Researcher: The target is a winged helix-turn-helix transcriptional regulator from Spirosoma: MKIKNKEYLFLHREKEFTCPMDLTMDYLAGRWKTVVLWYLIQDKKRFSELSRLIPNMTEKMLSLQLRQLEADGLIWRQVHAEVPPRVEYGLTEAGQTLIPILKAMSSWGLKKAVKQEIPPSSGPSASSAIDP

The starting design is a 91-residue minibinder: SEEERERRLARRFARLVERLYERVLRENGGNPANMSSAEESYVVIAKYAVGVFRREGVRAAIEYLEAGEDEVEEEFRDGLRALREFLEENA

A model of the two together, with the target as the first chain:
């Protein structure tokens, strides 16, 4: 299947895609893009805020994600030349169209996590159970 | 005089920031439209620090650059730090 958009897919790096999912993954593939987008759903964030929210991602990797997401039109960046300076990132209108998808992915992940932590009939009391 | 020395330092700092901008521009084929927004944020902060120095003095410019180091992407942090260190060494 061939998908072209004259103006907004950019031919998306001039690639042809065999199915819509393939196109979606060209935008979202990798571990970190959807996680970065997730933390932008509620409000714009500063670089340091995103770095703290995702502590197992290096700042170099965060910079790469932000540049790629901006190049794909999913986030914006704004510098506020004031005292003190602020640089903020937020979802574009296009990025906002991903919100239902991101929420579904998060919901699926949450359900997997809860299922893996089946409450036992004898749930442990962490503070009262520990005695060296 | 101390005021003359500070005015000279402000001019030296402004020229340093101009050279920073010119280098970023050259790396982008001489066209500001080719600059990434990350590069633009870096240049904007550096240029604004020149204004902060003129209006509020060298200490305010140092503090502005230090705060800006936390706002730019990692790749540009060393550039702002170098500007701050230049002011610290010559203040």
């Amino acid at each position: 299947m061939k998908i072209k958009n004259k103006e907004y897919l950019f031919l998306h790096r001039e690639k042809e895609f065999t199915c819509p999912m393939d196109l979606t993954m060209d935008y979202l593939a990798g571990r970190w893009k959807t996680v970065v987008l997730w933390y932008l759903i509620q409000d714009k964030k500063r670089f340091s805020e995103l770095s703290r929210l995702i502590p197992n991602m290096t700042e170099k990797m965060l910079s790469l994600q932000l540049r790629q997401l901006e190049a794909d039109g999913l986030i914006w960046r704004q510098v506020h030349a004031e005292v003190p300076p602020r640089v903020e990132y937020g979802l574009t209108e296009a990025g906002q169209t991903l919100i239902p998808i991101l929420k579904a992915m998060s919901s699926w992940g949450l359900k997997k996590a809860v299922k893996q932590e089946i409450p036992p009939s004898s749930g442990p009391s962490a503070s009262s159970a520990i005695d060296p | 005089s101390e005021e003359e020395r500070e005015r000279r330092l402000a001019r030296r700092f402004a020229r340093l920031v101009e050279r920073l901008y010119e280098r970023v521009l050259r790396e982008n084929g001489g066209n500001p439209a080719n600059m990434s927004s990350a590069e633009e944020s870096y240049v904007v902060i550096a240029k604004y620090a020149v204004g902060v120095f003129r209006r509020e003095g060298v200490r305010a410019a140092i503090e502005y650059l230090e705060a800006g180091e936390d706002e730019v992407e990692e790749e540009f942090r060393d550039g702002l730090r170098a500007l701050r260190e230049f002011l610290e060494e010559n203040a």

Where do they meet?

Modeller: The target offers a helical face with Glu59, Lys60, Ser63 and Arg67, and strands bearing Arg77, Val79 and Val87, joined by a loop containing Pro85. The binder's second and third helices cover the strands and loop, while its residues 73 to 77 meet the helical face. All structures and binding effects here are computed, not measured, and may be mistaken.

Researcher: What consequence does Y64G/E73N have for binding?

Modeller: Predicted binding becomes much weaker, with no reliable pose. In the starting design, our baseline, binder Tyr64 rests on target Val83 and Pro85, and Glu73 forms salt bridges with target Arg67 and Arg77. The substitutions remove a ring and a charge together, so either could be responsible.

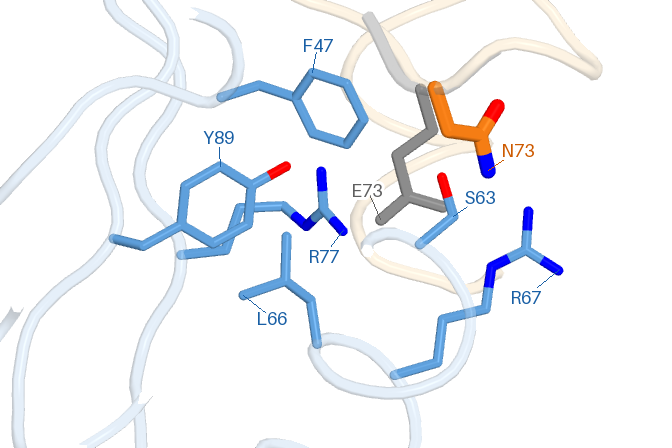
E73N, overlaid on the earlier pose, near target Phe47, Arg67 and Arg77, with the old side chain gray, the new orange and target residues blue. Each close-up shows one of several predicted models, with close polar atoms joined by dashes; only those that persist from model to model count as bonds in the text.

Researcher: Would you keep S41L or drop it?

Modeller: Drop it; predicted binding suffers badly. Binder Ser41, in the second helix, sits against target Val79. With leucine no dependable pose emerges, which suggests too little room for it.

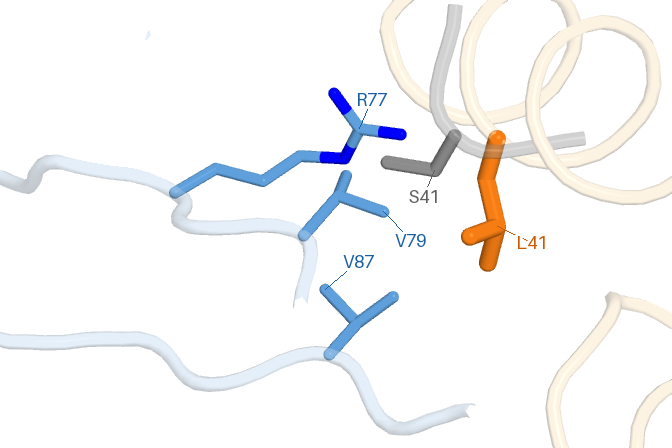
S41L beside target Arg77, Val79 and Val87.

Researcher: Would you expect E74K to help the binder engage?

Modeller: No, predicted engagement seems unaffected, so the baseline stands. Binder Glu74, in the fourth helix, lies against target Glu59. Lysine should suit that acidic neighbour, but it only grazes Glu59 and Ser63.

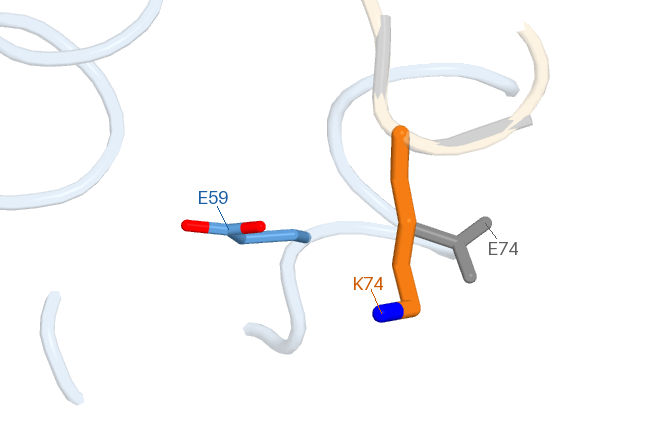
E74K beside target Glu59.

Researcher: How does D70N/E74Y change binding?

Modeller: It boosts predicted binding and becomes the baseline. Binder Tyr74 lies against target Glu59 and now Lys60, and its backbone hydrogen-bonds to Ser63. Binder Asp70 only brushed target Ser48, and Asn70 has no lasting contact. The ring's broader packing is a plausible cause, but the substitutions aren't tested separately.

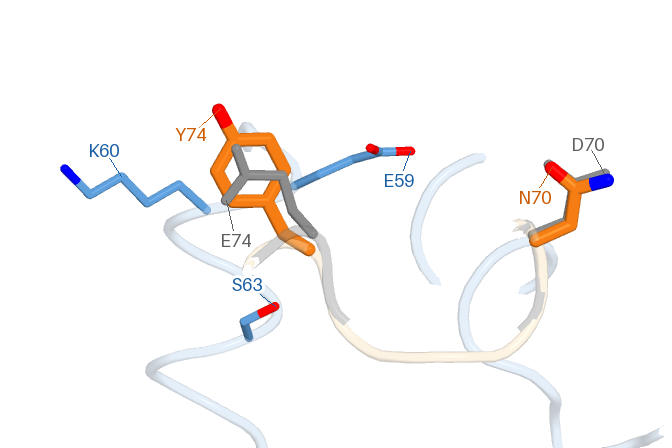
D70N/E74Y with target Glu59, Lys60 and Ser63.

Researcher: Does E73D weaken or strengthen the grip?

Modeller: The predictions say it strengthens it, so it joins the baseline. This binder loop residue gives up target Phe47 but still touches Ser63, bridges to Arg67 and Arg77, and hydrogen-bonds to Tyr89. Binder Ala38 also gains contact with target Arg67. Perhaps the shorter acid lets the surfaces settle closer while preserving the charge pairing.

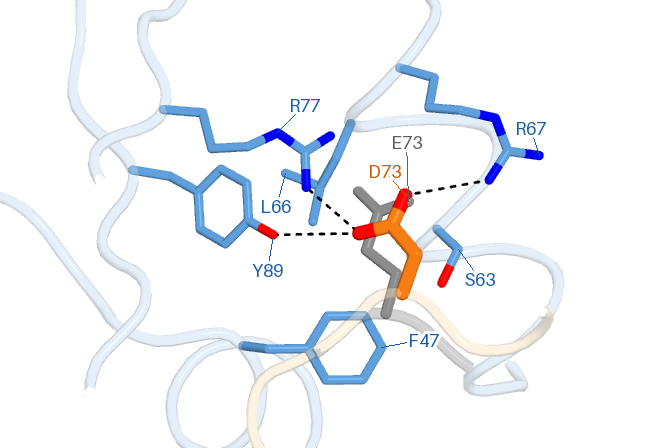
E73D among target Phe47, Ser63, Arg67, Arg77 and Tyr89.

Researcher: Is R77K, on the binder, likely to hurt the interaction?

Modeller: No, it is predicted to help, and we carry it forward. Lysine retains arginine's salt bridge to target Glu59 and also packs against that residue. Binder Glu71 gains packing with target Arg46 and a hydrogen bond to Ser48, but leaves Pro85. Binder Ala38 loses target Arg67, and Tyr64 loses its hydrogen bond to target Glu82's backbone. The gain may reflect this wider resettling.

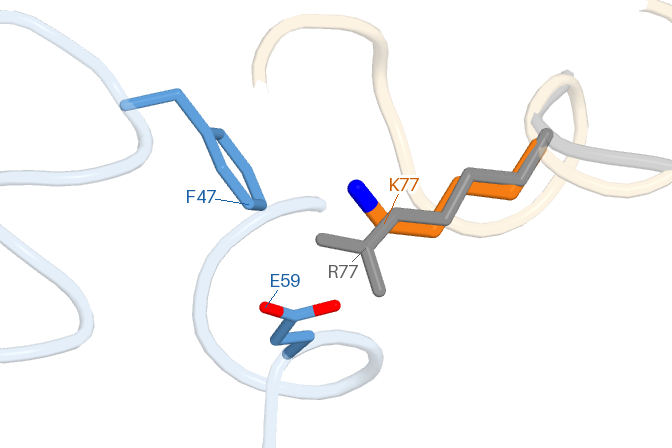
R77K near target Phe47 and Glu59.

Researcher: What does S41A do to binding?

Modeller: Predicted binding is about unchanged, so serine stays. Alanine sits against target Val79 just as serine does, and binder Tyr64 regains its bond to target Glu82. Given the leucine result, smallness seems to matter more than the hydroxyl.

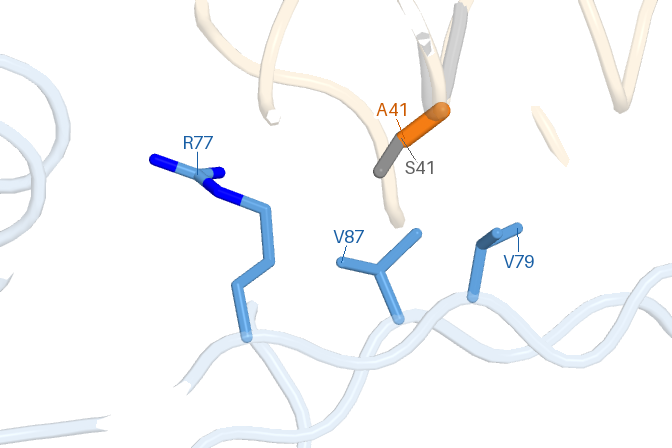
S41A beside target Arg77, Val79 and Val87.

Researcher: Keep or drop V72Y?

Modeller: Drop it; modelled binding falls sharply. Val72, in the binder's loop, only skims target Phe47. Tyrosine reaches target Val87, but binder Ser37, Val44 and Ile45 lose their respective contacts with target Arg77, Val79 and Pro85. The ring may be levering the second helix away.

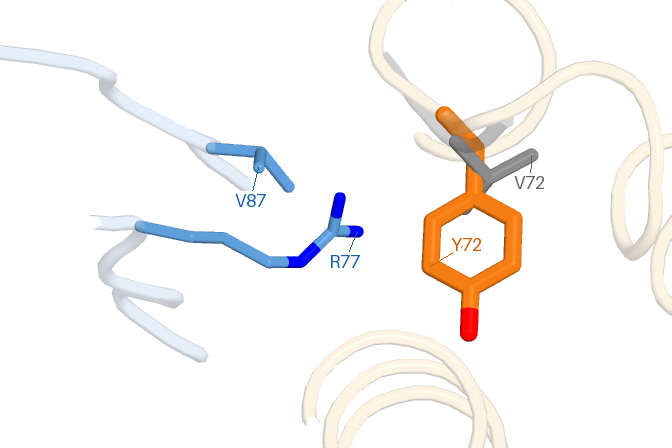
V72Y near target Arg77 and Val87.

Researcher: Should E75F/E85R help engagement?

Modeller: No, it looks neutral in the predictions and isn't adopted. Binder Glu75, in the fourth helix, forms a salt bridge with target Arg67. Phenylalanine trades that for packing against Lys60, Leu64 and Arg67, while binder Asp73 loses target Ser63. Binder position 85 makes no lasting contact either way.

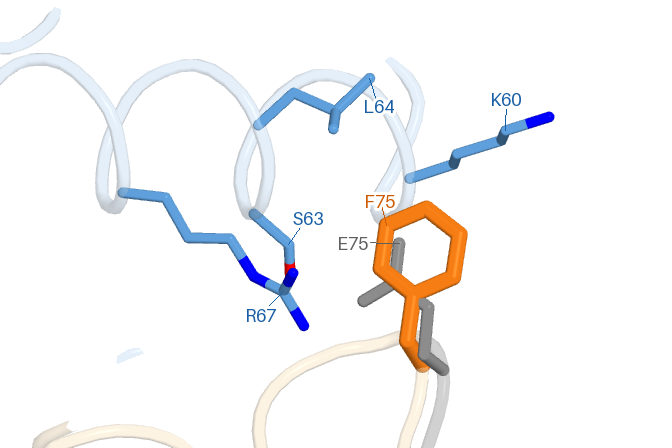
E75F with target Lys60, Ser63, Leu64 and Arg67.

Researcher: Briefly, how does A38D change binding?

Modeller: It severely erodes predicted binding. Binder Ala38, in the second helix, just brushes target Arg77. Aspartate adds a salt bridge to target Arg67, so the contacts don't explain the loss. Possibly it crowds a spot that binder Asp73 and Glu75 already supply with negative charge.

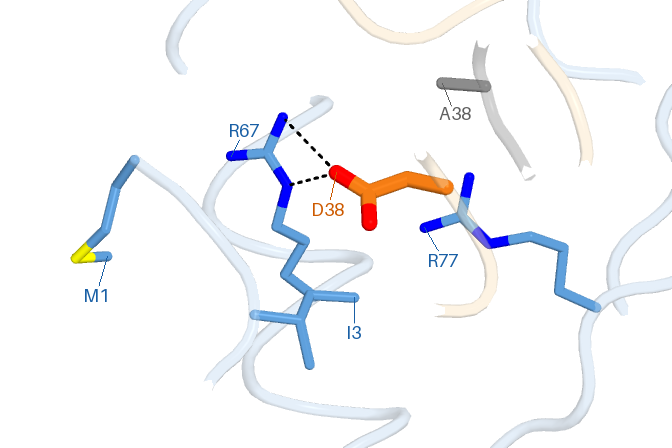
A38D near target Met1, Ile3, Arg67 and Arg77.

Researcher: Does E75F alone loosen or tighten the grip?

Modeller: Neither; the computed grip is essentially the same, and Glu75 stays. The ring again covers target Lys60, Leu64 and Arg67, at the cost of the salt bridge and binder Asp73's contact with target Ser63. The gains and losses appear to cancel.

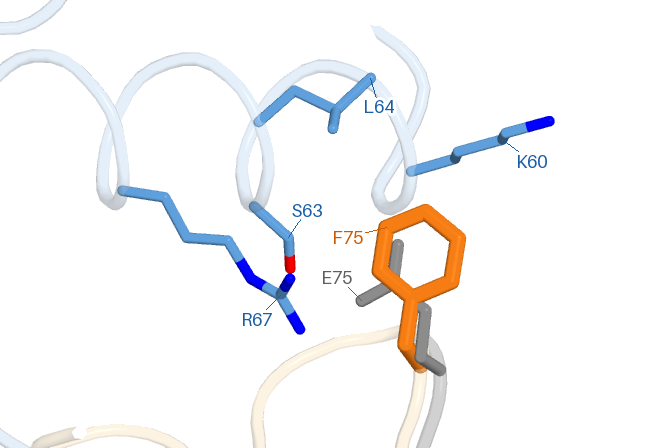
E75F beside target Lys60, Ser63, Leu64 and Arg67.

Researcher: Is S41A/G68A likely to hurt?

Modeller: No, the predicted interaction stays about level, as does the baseline. Binder Ala41 still meets target Val79, and Ala68, in the third helix, presses on Pro85, which glycine hardly reached. However, binder Val44 loses target Val79 and Ile45 loses Pro85, so packing seems merely redistributed.

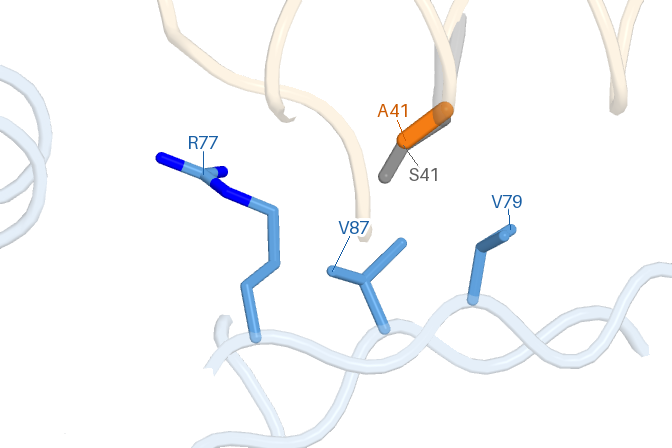
S41A with target Arg77, Val79 and Val87.

Researcher: What consequence does A91R have?

Modeller: Essentially none for predicted binding, so we retain alanine. This is the binder's last residue, and neither side chain holds a contact with the target, so the added charge has no evident partner there.

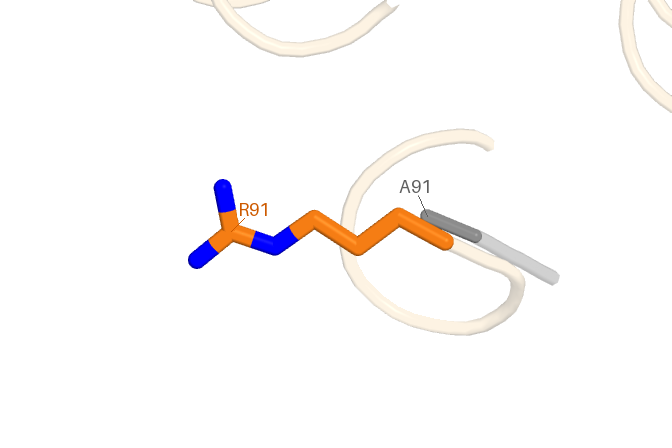
A91R, with no target residue near enough to draw.

Researcher: Would you keep G68A/E75F?

Modeller: It could go either way, since predicted binding hardly shifts; the baseline remains. Binder Ala68 meets target Pro85, and Phe75 again swaps the salt bridge for packing. Meanwhile binder Ile45, Glu71 and Asp73 lose packing with target Pro85, Val87 and Ser63 respectively, which may offset the additions.

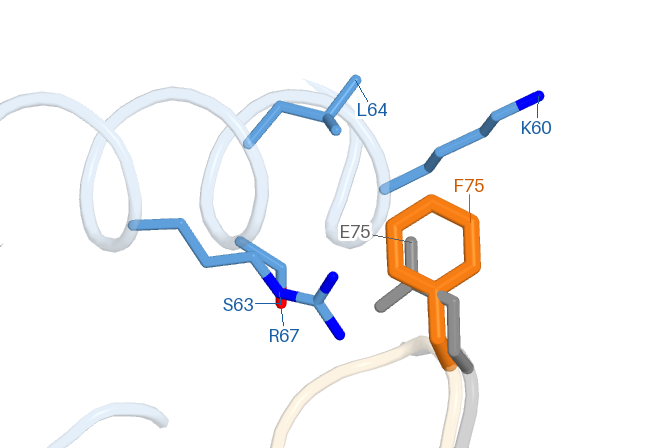
E75F near target Lys60, Ser63, Leu64 and Arg67.

Researcher: Would you expect A67W/V72L to help?

Modeller: No, it is predicted to hinder engagement greatly. Binder Ala67, in the third helix, rests on target Pro85, and tryptophan extends to Pro84 as well. Binder Leu72, like valine, only skims target Phe47. The contacts don't account for the drop; added bulk at either position might.

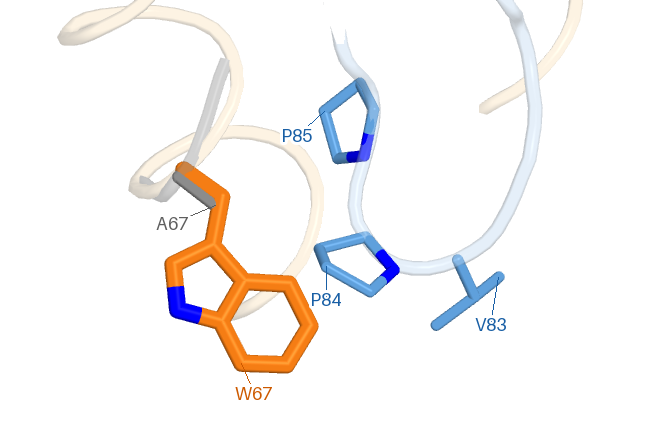
A67W beside target Val83, Pro84 and Pro85.

Researcher: How does E75L change binding?

Modeller: It leaves predicted binding roughly as is, and isn't carried forward. Leucine lies against target Arg67 without the salt bridge. Binder Asp73 shifts its packing from target Ser63 to Arg67, and Ser37 gains packing with target Arg77. As with phenylalanine, nonpolar contact seems an adequate substitute for charge here.

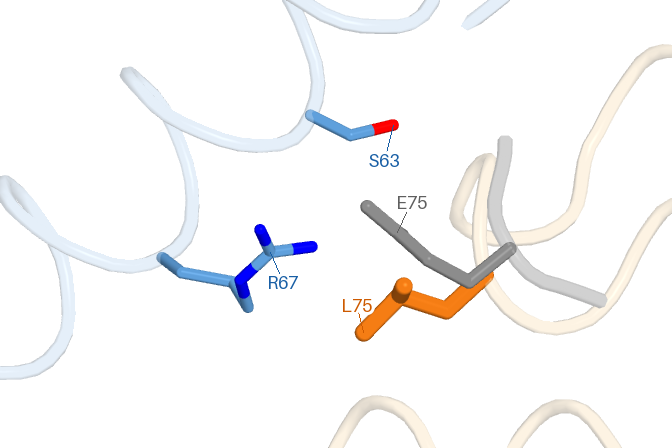
E75L beside target Ser63 and Arg67.

Researcher: Does K77L weaken or strengthen the grip?

Modeller: It weakens the modelled grip a great deal, so lysine stays. Leucine loses both the salt bridge and the packing with target Glu59, and binder Glu71 loses its contacts with target Arg46 and Ser48. Arginine and lysine both reach Glu59, so a long, positive side chain appears important.

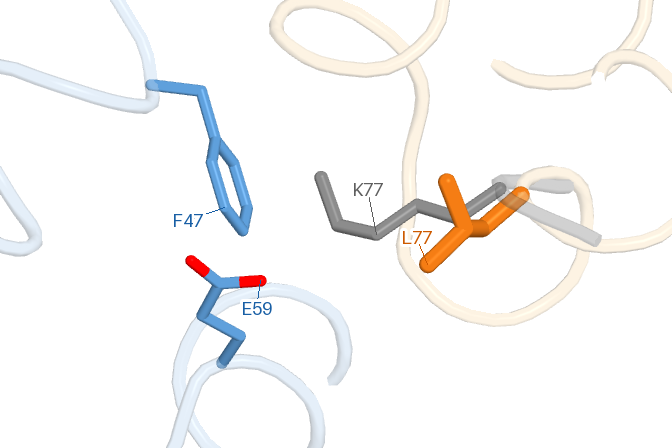
K77L near target Phe47 and Glu59.

Researcher: Is A38M likely to hurt the interaction?

Modeller: Yes, the predicted loss is large. Methionine reaches target Leu66, Arg67 and Arg77, but binder Asp73 loses its salt bridge to Arg67, and Glu71 its hydrogen bond to target Ser48. Since aspartate also fares poorly, position 38 probably has little room beyond alanine.

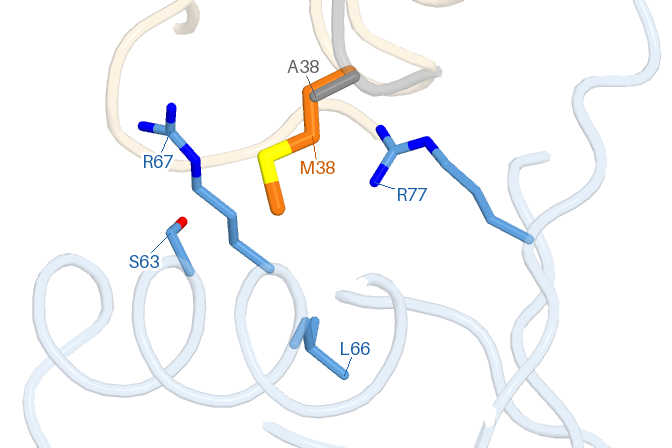
A38M among target Ser63, Leu66, Arg67 and Arg77.

Researcher: Which design comes out best overall?

Modeller: The one carrying D70N/E73D/E74Y/R77K, which has a confidently modelled interface and is predicted to bind far better than the start: SEEERERRLARRFARLVERLYERVLRENGGNPANMSSAEESYVVIAKYAVGVFRREGVRAAIEYLEAGENEVDYEFKDGLRALREFLEENA

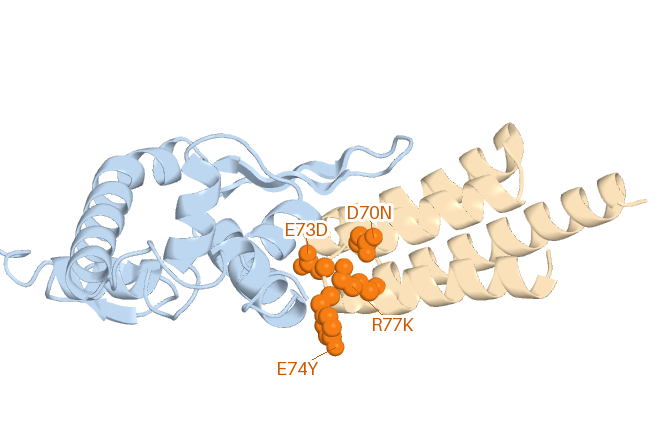
The final complex, with the target pale blue, the binder pale orange and side chains that differ from the start as orange spheres.

Researcher: What does this target want from a binder?

Modeller: The predictions favor matched charges on the helical face: a short acid at binder position 73 for target Arg67 and Arg77, and lysine at 77 for target Glu59. They also favor tyrosine at 74, against target Glu59 and Lys60, though it arrives together with Asn70. Position 75 accepts glutamate, phenylalanine or leucine.

Across the strands and loop, the modelled interface uses binder Val44, Ile45, Tyr48, Tyr64 and Ala67 to cover target Val79 through Pro85. Binder Ser37 hydrogen-bonds to target Glu70 and Arg77, and Glu71 to target Ser48 and the Val87 backbone.

The predictions favor keeping binder positions 38 and 41 small, and avoiding tyrosine at 72 or the loss of positive charge at 77. The pairs Y64G/E73N and A67W/V72L are also disfavored. Extra contacts seem to offer little when they displace those already holding the binder in place.